# Editing a minibinder against a cyanobacterial response regulator

Our target is a response regulator from Cyanobacteriota, possibly a single domain of it.

Target sequence: MFSSQVKPQAKRILVIDDTQDNLHLLEAVLVEEGYVVDVASNGKAGLTMIEASPPDLVLLDAMMPGMDGYEVTRRIRQNKKLPFIPIILITAYVEADIPEGLNLGANDFLRKPIDYDELMARIKAFLRLKDTMSHTV

Starting binder sequence: MTLKEMFKKTLREIADDFRELIKSKEKLKEIDKIVEEAEKFLDRLYAEYGHDLENDEDYKKLDNLFFQVLNRSFREMFKLLR

Folding the sequences together gives this model.
Amino acid sequence: MFSSQVKPQAKRILVIDDTQDNLHLLEAVLVEEGYVVDVASNGKAGLTMIEASPPDLVLLDAMMPGMDGYEVTRRIRQNKKLPFIPIILITAYVEADIPEGLNLGANDFLRKPIDYDELMARIKAFLRLKDTMSHTV
Amino acid sequence: MTLKEMFKKTLREIADDFRELIKSKEKLKEIDKIVEEAEKFLDRLYAEYGHDLENDEDYKKLDNLFFQVLNRSFREMFKLLR
Repeated sequence: MFSSQVKPQAKRILVIDDTQDNLHLLEAVLVEEGYVVDVASNGKAGLTMIEASPPDLVLLDAMMPGMDGYEVTRRIRQNKKLPFIPIILITAYVEADIPEGLNLGANDFLRKPIDYDELMARIKAFLRLKDTMSHTV
Repeated sequence: MTLKEMFKKTLREIADDFRELIKSKEKLKEIDKIVEEAEKFLDRLYAEYGHDLENDEDYKKLDNLFFQVLNRSFREMFKLLR
């Protein structure tokens, strides 16, 4: 029934971006780091995937046609059925303009062009934080 | 382990990860300041709210407050990676 030893499961990251090159690059880099990666090419597809199987973290492009990353963030935070999911918005946005994304419920921003050391540090930090918040059974 | 202690442990583990990426001695001192200030804030929040946790809503409120402290601290640390 229970194993005497349980391996840690790989963390699942969903990348939502309307640019295929961005999806492919982020997927490759994150898989290399040992994550399980799903990709979505638009906000609606991303939300459907989140509701079906919540990931451990979402990387989310802020500027997408139709449903942008801010709207995706709002819908994730309004859905009471979802567990806490860290969200990192990816943006060309300078720090002075960040407060409004944080008011909508994003956990943090990653500025373009993407520095992969910075990306990995942010992902690691928020996955650890998610684990801390989930310690109540 | 208390909720405060769990968040302090997480804060310090993440700070250690950042220190591995930081080459500047001045920026390493900034990490120390960020951690110290965050721990003081966690202590104050725990002193104010940590003794009357009777139900899931109370825990979620404190949990969210601790999250906001760490989230702010992480953003300050991220600035040092540039």

None of these binders has been made or tested, so every structure and every effect on binding is a prediction.

## Round 1: D17Y/F67Q

We begin with D17Y/F67Q, which is predicted to be severely damaging. In the starting binder, our incumbent, Asp17 on helix 1 forms salt bridges with the target's Lys124 and Arg128, while Phe67 on helix 3 rests against the target's Phe84, Leu129 and Met133. The variant cannot be placed reliably on the target. Lost charge pairing, lost hydrophobic contact or both could be responsible.

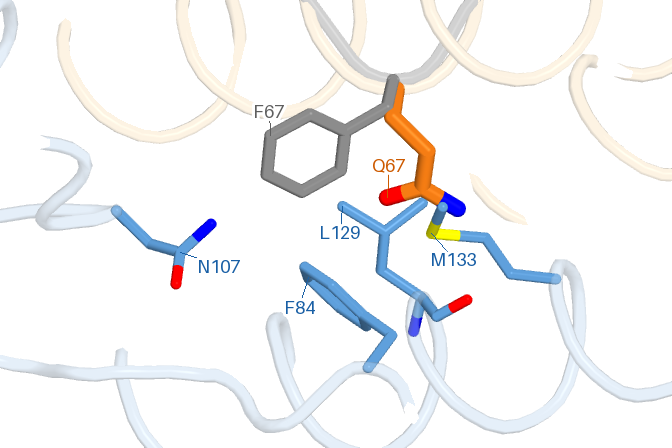
F67Q, overlaid on the earlier design's pose, with the old side chain gray, the new one orange, and target Phe84, Asn107, Leu129 and Met133 blue. Each close-up shows one of several predicted models, with close polar atoms joined by dashes; the text follows the consensus of the predictions, so the two can differ.

## Round 2: I14V

With I14V, we expect a stronger binder, and it becomes the incumbent. Valine is one carbon smaller than isoleucine, yet still reaches from helix 1 to the target's Ala125 and Arg128. Elsewhere, binder Leu21 now meets target Asp117, and binder Asp63 hydrogen-bonds to target Thr136. Perhaps the smaller side chain lets the helices settle more comfortably.

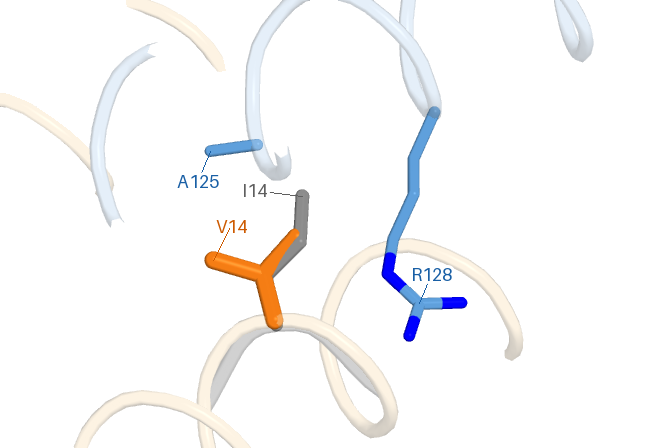
I14V beside target Ala125 and Arg128.

## Round 3: F7V/F78Y

Next comes F7V/F78Y, expected to be a much weaker binder. The incumbent's Phe7 lies against target Leu129 and Thr132, and its Phe78 against target Asp108, Arg122 and Phe126. Valine may be too short, or tyrosine's hydroxyl awkward to bury, but with two edits and no dependable model of the complex, we cannot tell.

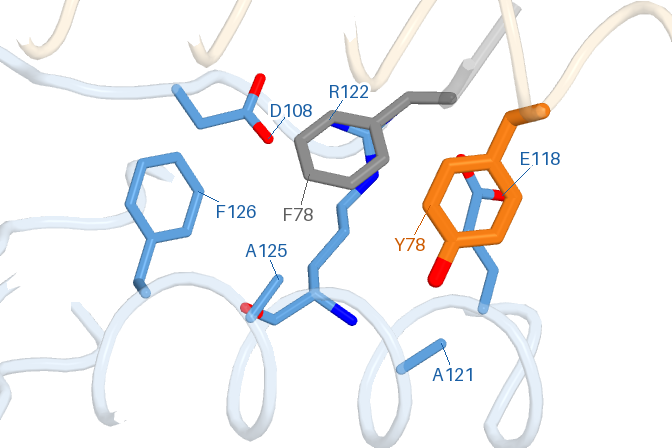
F78Y among target Asp108, Arg122, Ala125 and Phe126.

## Round 4: D63Q/F67A

D63Q/F67A, both on helix 3, is predicted to be highly advantageous, and we carry the pair forward. Where binder Asp63 hydrogen-bonds to target Thr136, Gln63 reaches the backbone of target Met133. Binder Ala67 gives up the target's Phe84 but keeps Leu129 and Met133.

Now look one turn along the helix: binder Asn71 gains a hydrogen bond to the backbone of target Asn107, plus contact with target Phe126. Removing the bulky ring may allow this, though we cannot credit either edit alone.

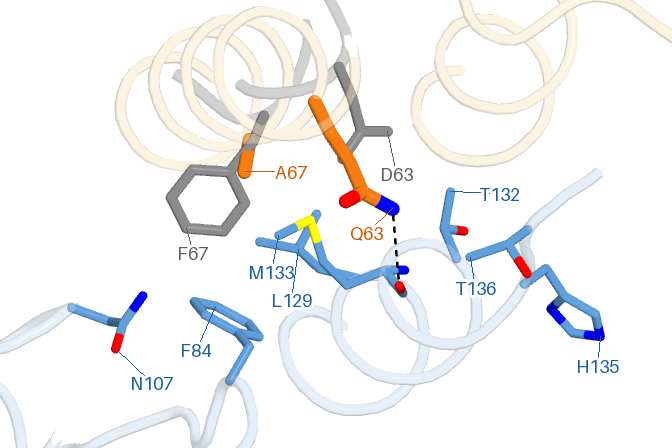
D63Q/F67A with target Phe84, Asn107, Leu129, Met133 and Thr136.

## Round 5: F18I

F18I is predicted to be tolerated, with no real change, so the incumbent stays. On helix 1, Phe18 touches the target's Ala121, whereas isoleucine finds no lasting partner. A few contacts shift on the binder's helix 3 as well, but the ring itself seems to contribute little.

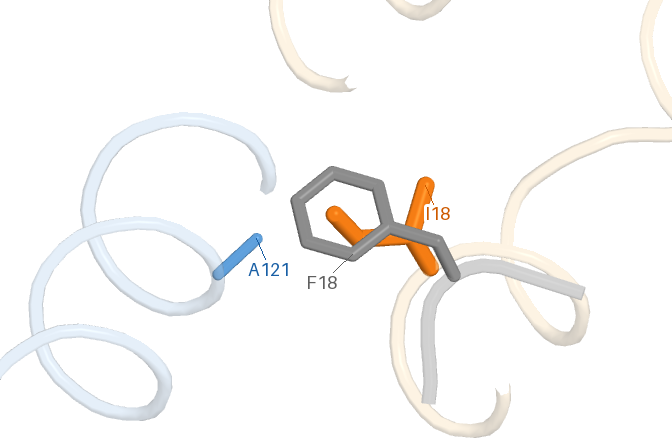
F18I near target Ala121.

## Round 6: F41E/Y59Q

The F41E/Y59Q variant is expected to be a stronger binder and takes over as incumbent. Position 41, on binder helix 2, has no persistent contact with the target before or after. On helix 3, Tyr59 leans on target Thr136, while Gln59 only grazes target Val137. Both edits replace aromatic rings with polar groups, but the contacts do not explain the gain.

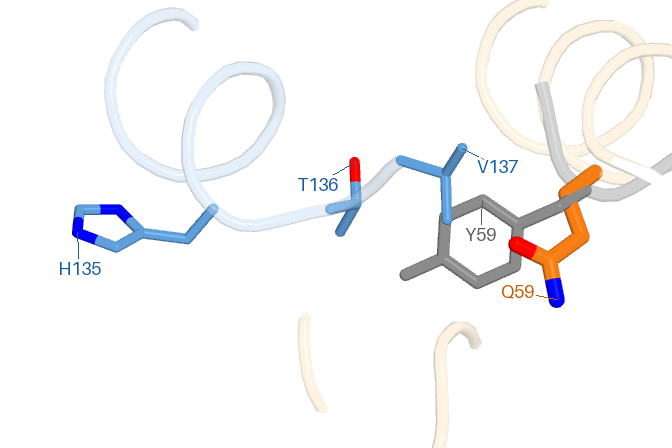
Y59Q alongside target His135, Thr136 and Val137.

## Round 7: L70I

For L70I, the prediction is a tolerated edit with no advantage, and we keep leucine. Either side chain on helix 3 meets the target's Leu129, although binder Phe74 loses its own contact with that residue. Similar size and hydrophobicity probably make the two interchangeable here.

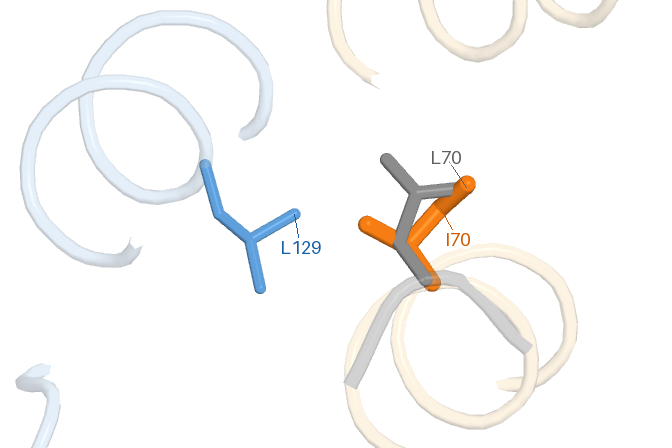
L70I next to target Leu129.

## Round 8: V14I/N71Q

V14I/N71Q is expected to give a far weaker binder. Binder Ile14 keeps the same target partners, Ala125 and Arg128, but undoes round 2. The longer Gln71 still hydrogen-bonds to target Asn107, though no longer to its backbone, and the salt bridge from binder Arg75 to target Asp108 disappears. Both edits may contribute.

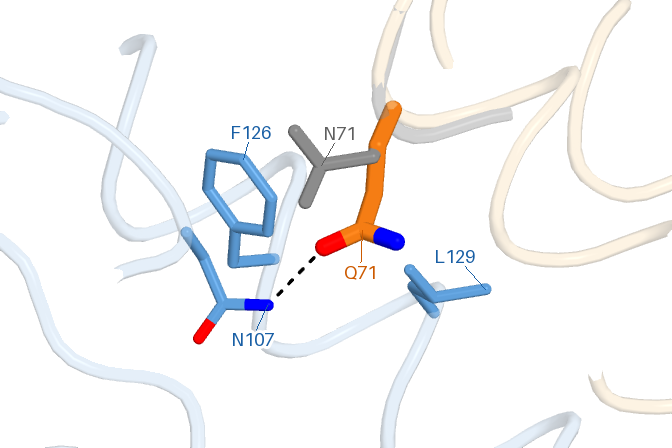
N71Q with target Asn107, Phe126 and Leu129.

## Round 9: A67D

Now take A67D, which is predicted to be very damaging. The binder's alanine touches target Leu129 and Met133, and aspartate retains only Met133. Binder Asn71 also loses its bond to the backbone of target Asn107 and its contact with target Phe126. The likely problem is a charge on a hydrophobic patch, where a carboxylate sheds water and gets little in return.

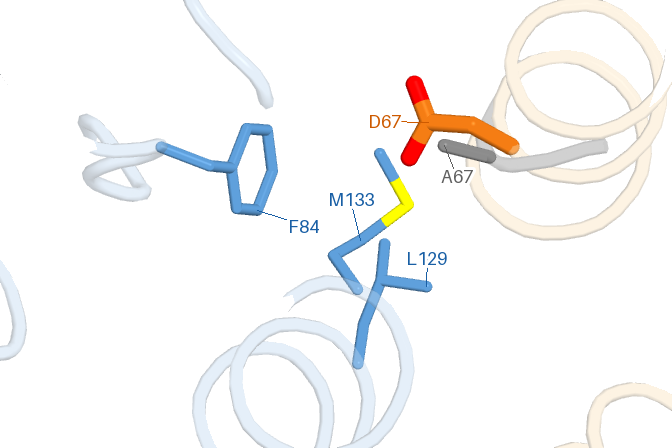
A67D facing target Phe84, Leu129 and Met133.

## Round 10: N71F

From N71F we expect a weaker binder. The new ring lies against the target's Phe84, Phe126 and Leu129, which sounds attractive. However, it cannot make asparagine's hydrogen bonds to target Asn107, and binder Arg75 parts from target Asp108. The added hydrophobic contact apparently fails to repay the polar interactions it displaces.

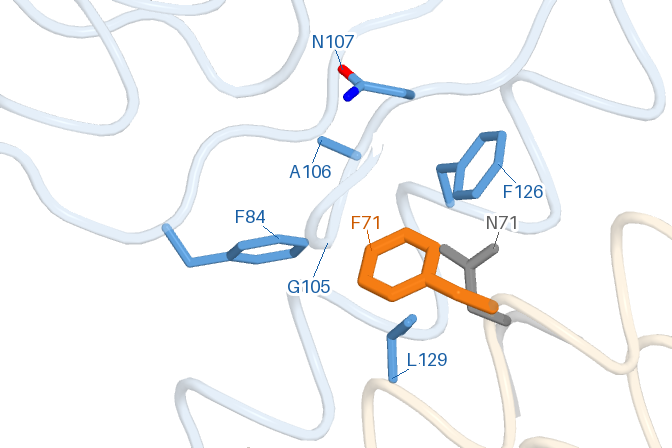
N71F amid target Phe84, Asn107, Phe126 and Leu129.

## Round 11: R75L

R75L is predicted to be tolerated, about level with the incumbent, which we retain. Leucine on helix 3 still touches the target's Asp108, but arginine's salt bridge is gone. That suggests the bridge is worth little, as is common for charge pairs exposed to water, and that its loss is unlikely to explain rounds 8 and 10.

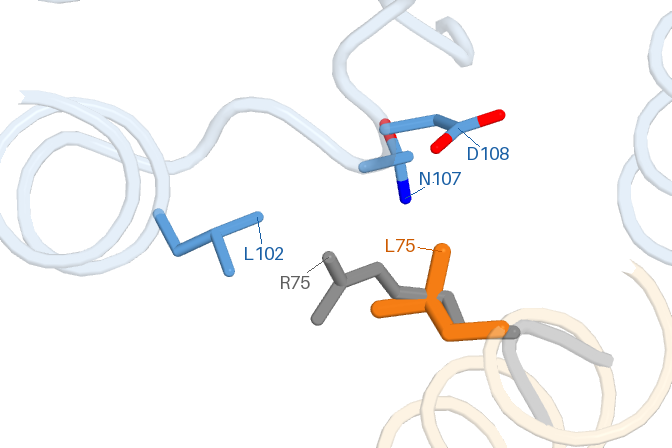
R75L near target Leu102, Asn107 and Asp108.

## Round 12: A67V/N71L

Pairing edits as A67V/N71L gives what is expected to be a much weaker binder. Binder Val67 keeps alanine's target partners, Leu129 and Met133. Binder Leu71 meets the target's Phe84, Phe126 and Leu129 but forfeits the hydrogen bonds to Asn107. This echoes round 10, although valine's branching and lower helix propensity could add to the cost.

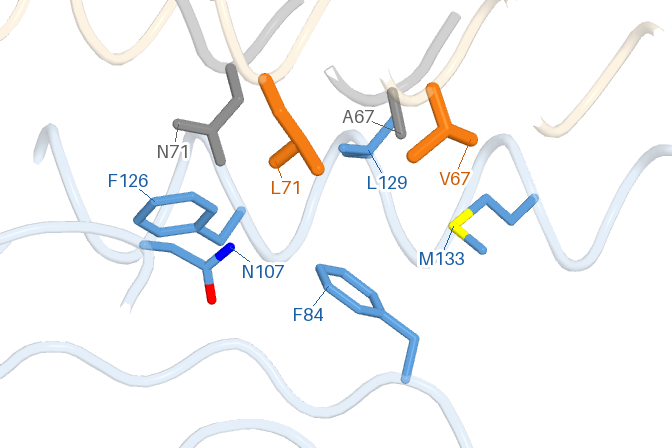
A67V/N71L with target Phe84, Asn107, Phe126, Leu129 and Met133.

## Round 13: E13G/F78D

E13G/F78D is predicted to be strongly damaging. On helix 1, glycine removes Glu13's salt bridge to target Arg128 and may loosen the helix. On helix 3, Phe78 spans the target's Asp108, Arg122, Ala125 and Phe126. Aspartate there forms a salt bridge with Arg122, but abandons the other three and sits near the target's negatively charged Glu118. Either edit could be costly.

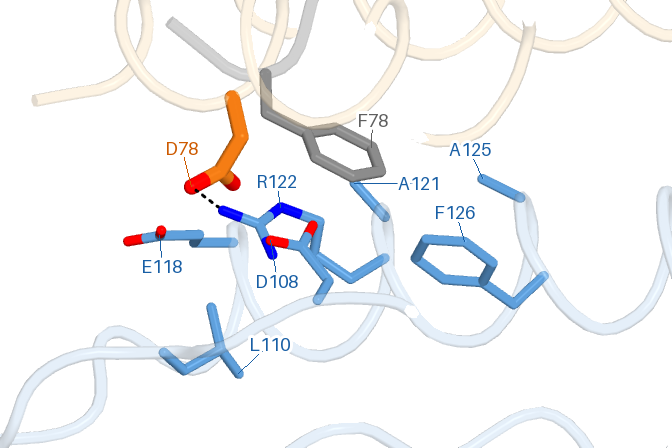
F78D among target Asp108, Glu118, Arg122, Ala125 and Phe126.

## Round 14: E13K/N71F

With E13K/N71F, the expectation is a far weaker binder. Binder Phe71 again trades the hydrogen bonds to target Asn107 for hydrophobic contact, while binder Lys13 puts a positive charge beside target Arg128 in place of a salt bridge. Since N71F alone does less predicted harm, we can infer that the charge reversal adds its own penalty.

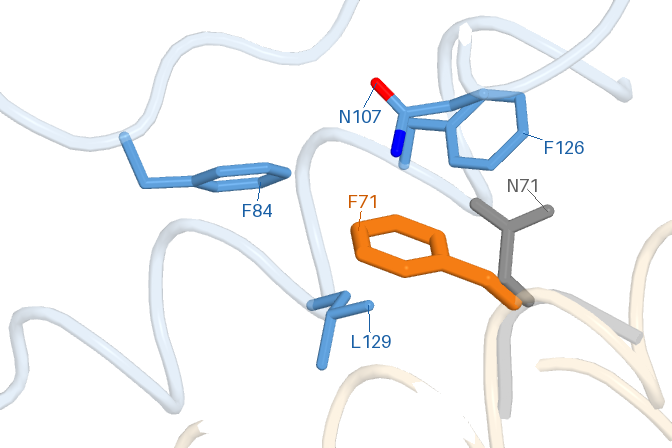
N71F beside target Phe84, Asn107, Phe126 and Leu129.

## Round 15: D56E/A67Y

D56E/A67Y, on helix 3, is predicted to be damaging. Neither acid at binder position 56 engages the target consistently. Binder Tyr67 keeps the target's Leu129 and Met133, adds Phe84 and hydrogen-bonds to Asn107, yet binder Asn71 loses touch with target Phe126. A large ring may crowd its neighbor, though we have not separated the two edits.

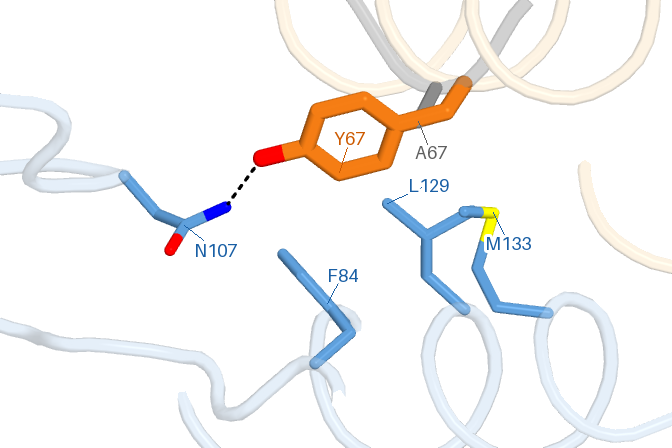
A67Y with target Phe84, Asn107, Leu129 and Met133.

## Round 16: F74H/R75E

We expect F74H/R75E to be a much weaker binder. On helix 3, Phe74 nestles against the target's Ala125, Phe126 and Leu129, whereas the more polar histidine only brushes Arg122 and Ala125. Binder Glu75 loses contact with target Asp108, possibly through repulsion. Round 11 suggests that arginine is dispensable, but not that an acid is harmless, so both edits remain suspects.

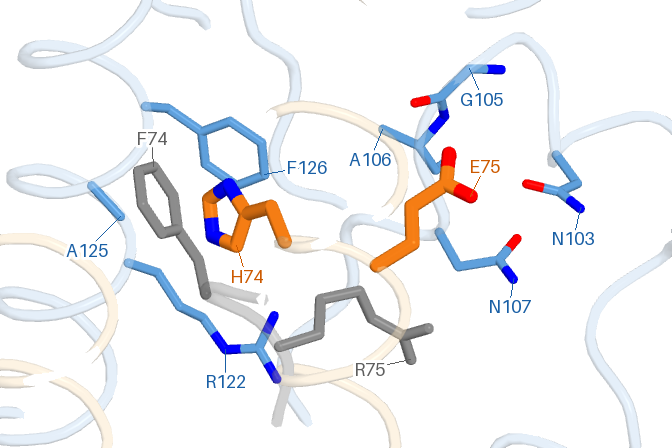
F74H/R75E near target Asn107, Arg122, Ala125 and Phe126.

## Round 17: F18N

F18N is predicted to be tolerated, making no clear difference, and the incumbent stands. By now binder Phe18 only skims target Ala121, and asparagine makes no sustained contact. As in round 5, this position appears peripheral to the interface.

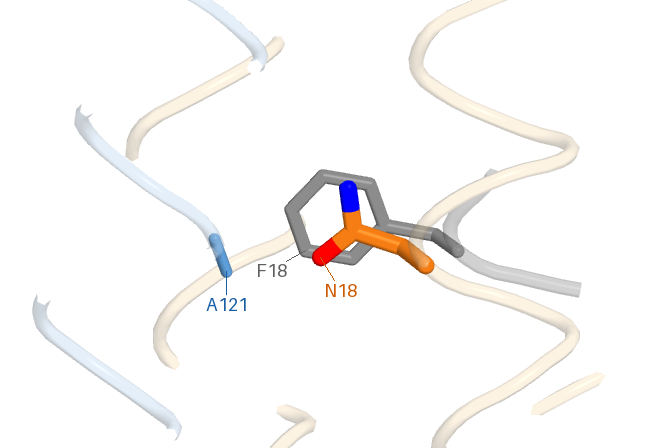
F18N close to target Ala121.

## What this target wants from a binder

The best design is the incumbent from round 6. It carries I14V/F41E/Y59Q/D63Q/F67A and is expected to be a much stronger binder than the start.

Final sequence: MTLKEMFKKTLREVADDFRELIKSKEKLKEIDKIVEEAEKELDRLYAEYGHDLENDEDQKKLQNLFAQVLNRSFREMFKLLR

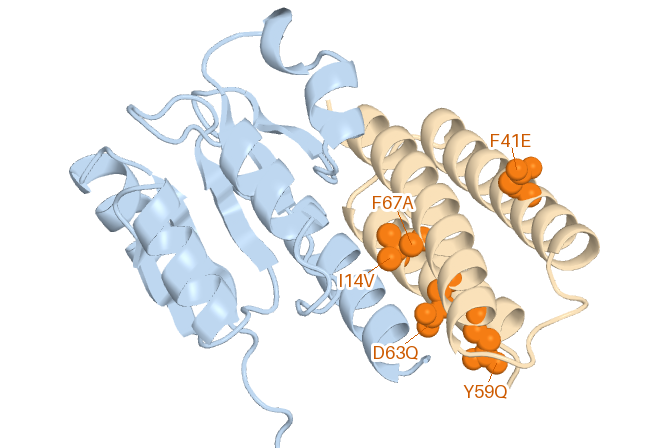
The final complex, with the target pale blue, the binder pale orange, and side chains that differ from the start as orange spheres.

The predictions favor binder helices 1 and 3 lying along the target's C-terminal helix. The binder's Phe7, Phe74 and Phe78 cover a largely hydrophobic strip formed by target Ala125, Phe126, Leu129 and Met133, helped by leucine or isoleucine at binder position 70. Those rings look worth keeping, though each is edited only as part of a pair. Smaller side chains are favored nearby: valine at binder position 14, and alanine at 67 together with glutamine at 63.

Around that strip, the predictions favor matched polar groups. Binder Glu13 and Asp17 face the positive patch of target Lys124 and Arg128, and binder Asn71 hydrogen-bonds to target Asn107, including its backbone. Binder positions 41 and 59 do better as a polar pair, position 18 is permissive, and 75 accepts leucine.

On the binder, the predictions argue against an acid at 67 or a hydrophobic replacement for Asn71, and probably against bulk at 67 or a positive charge at 13. A side chain that touches more of this target can still yield a weaker predicted binder.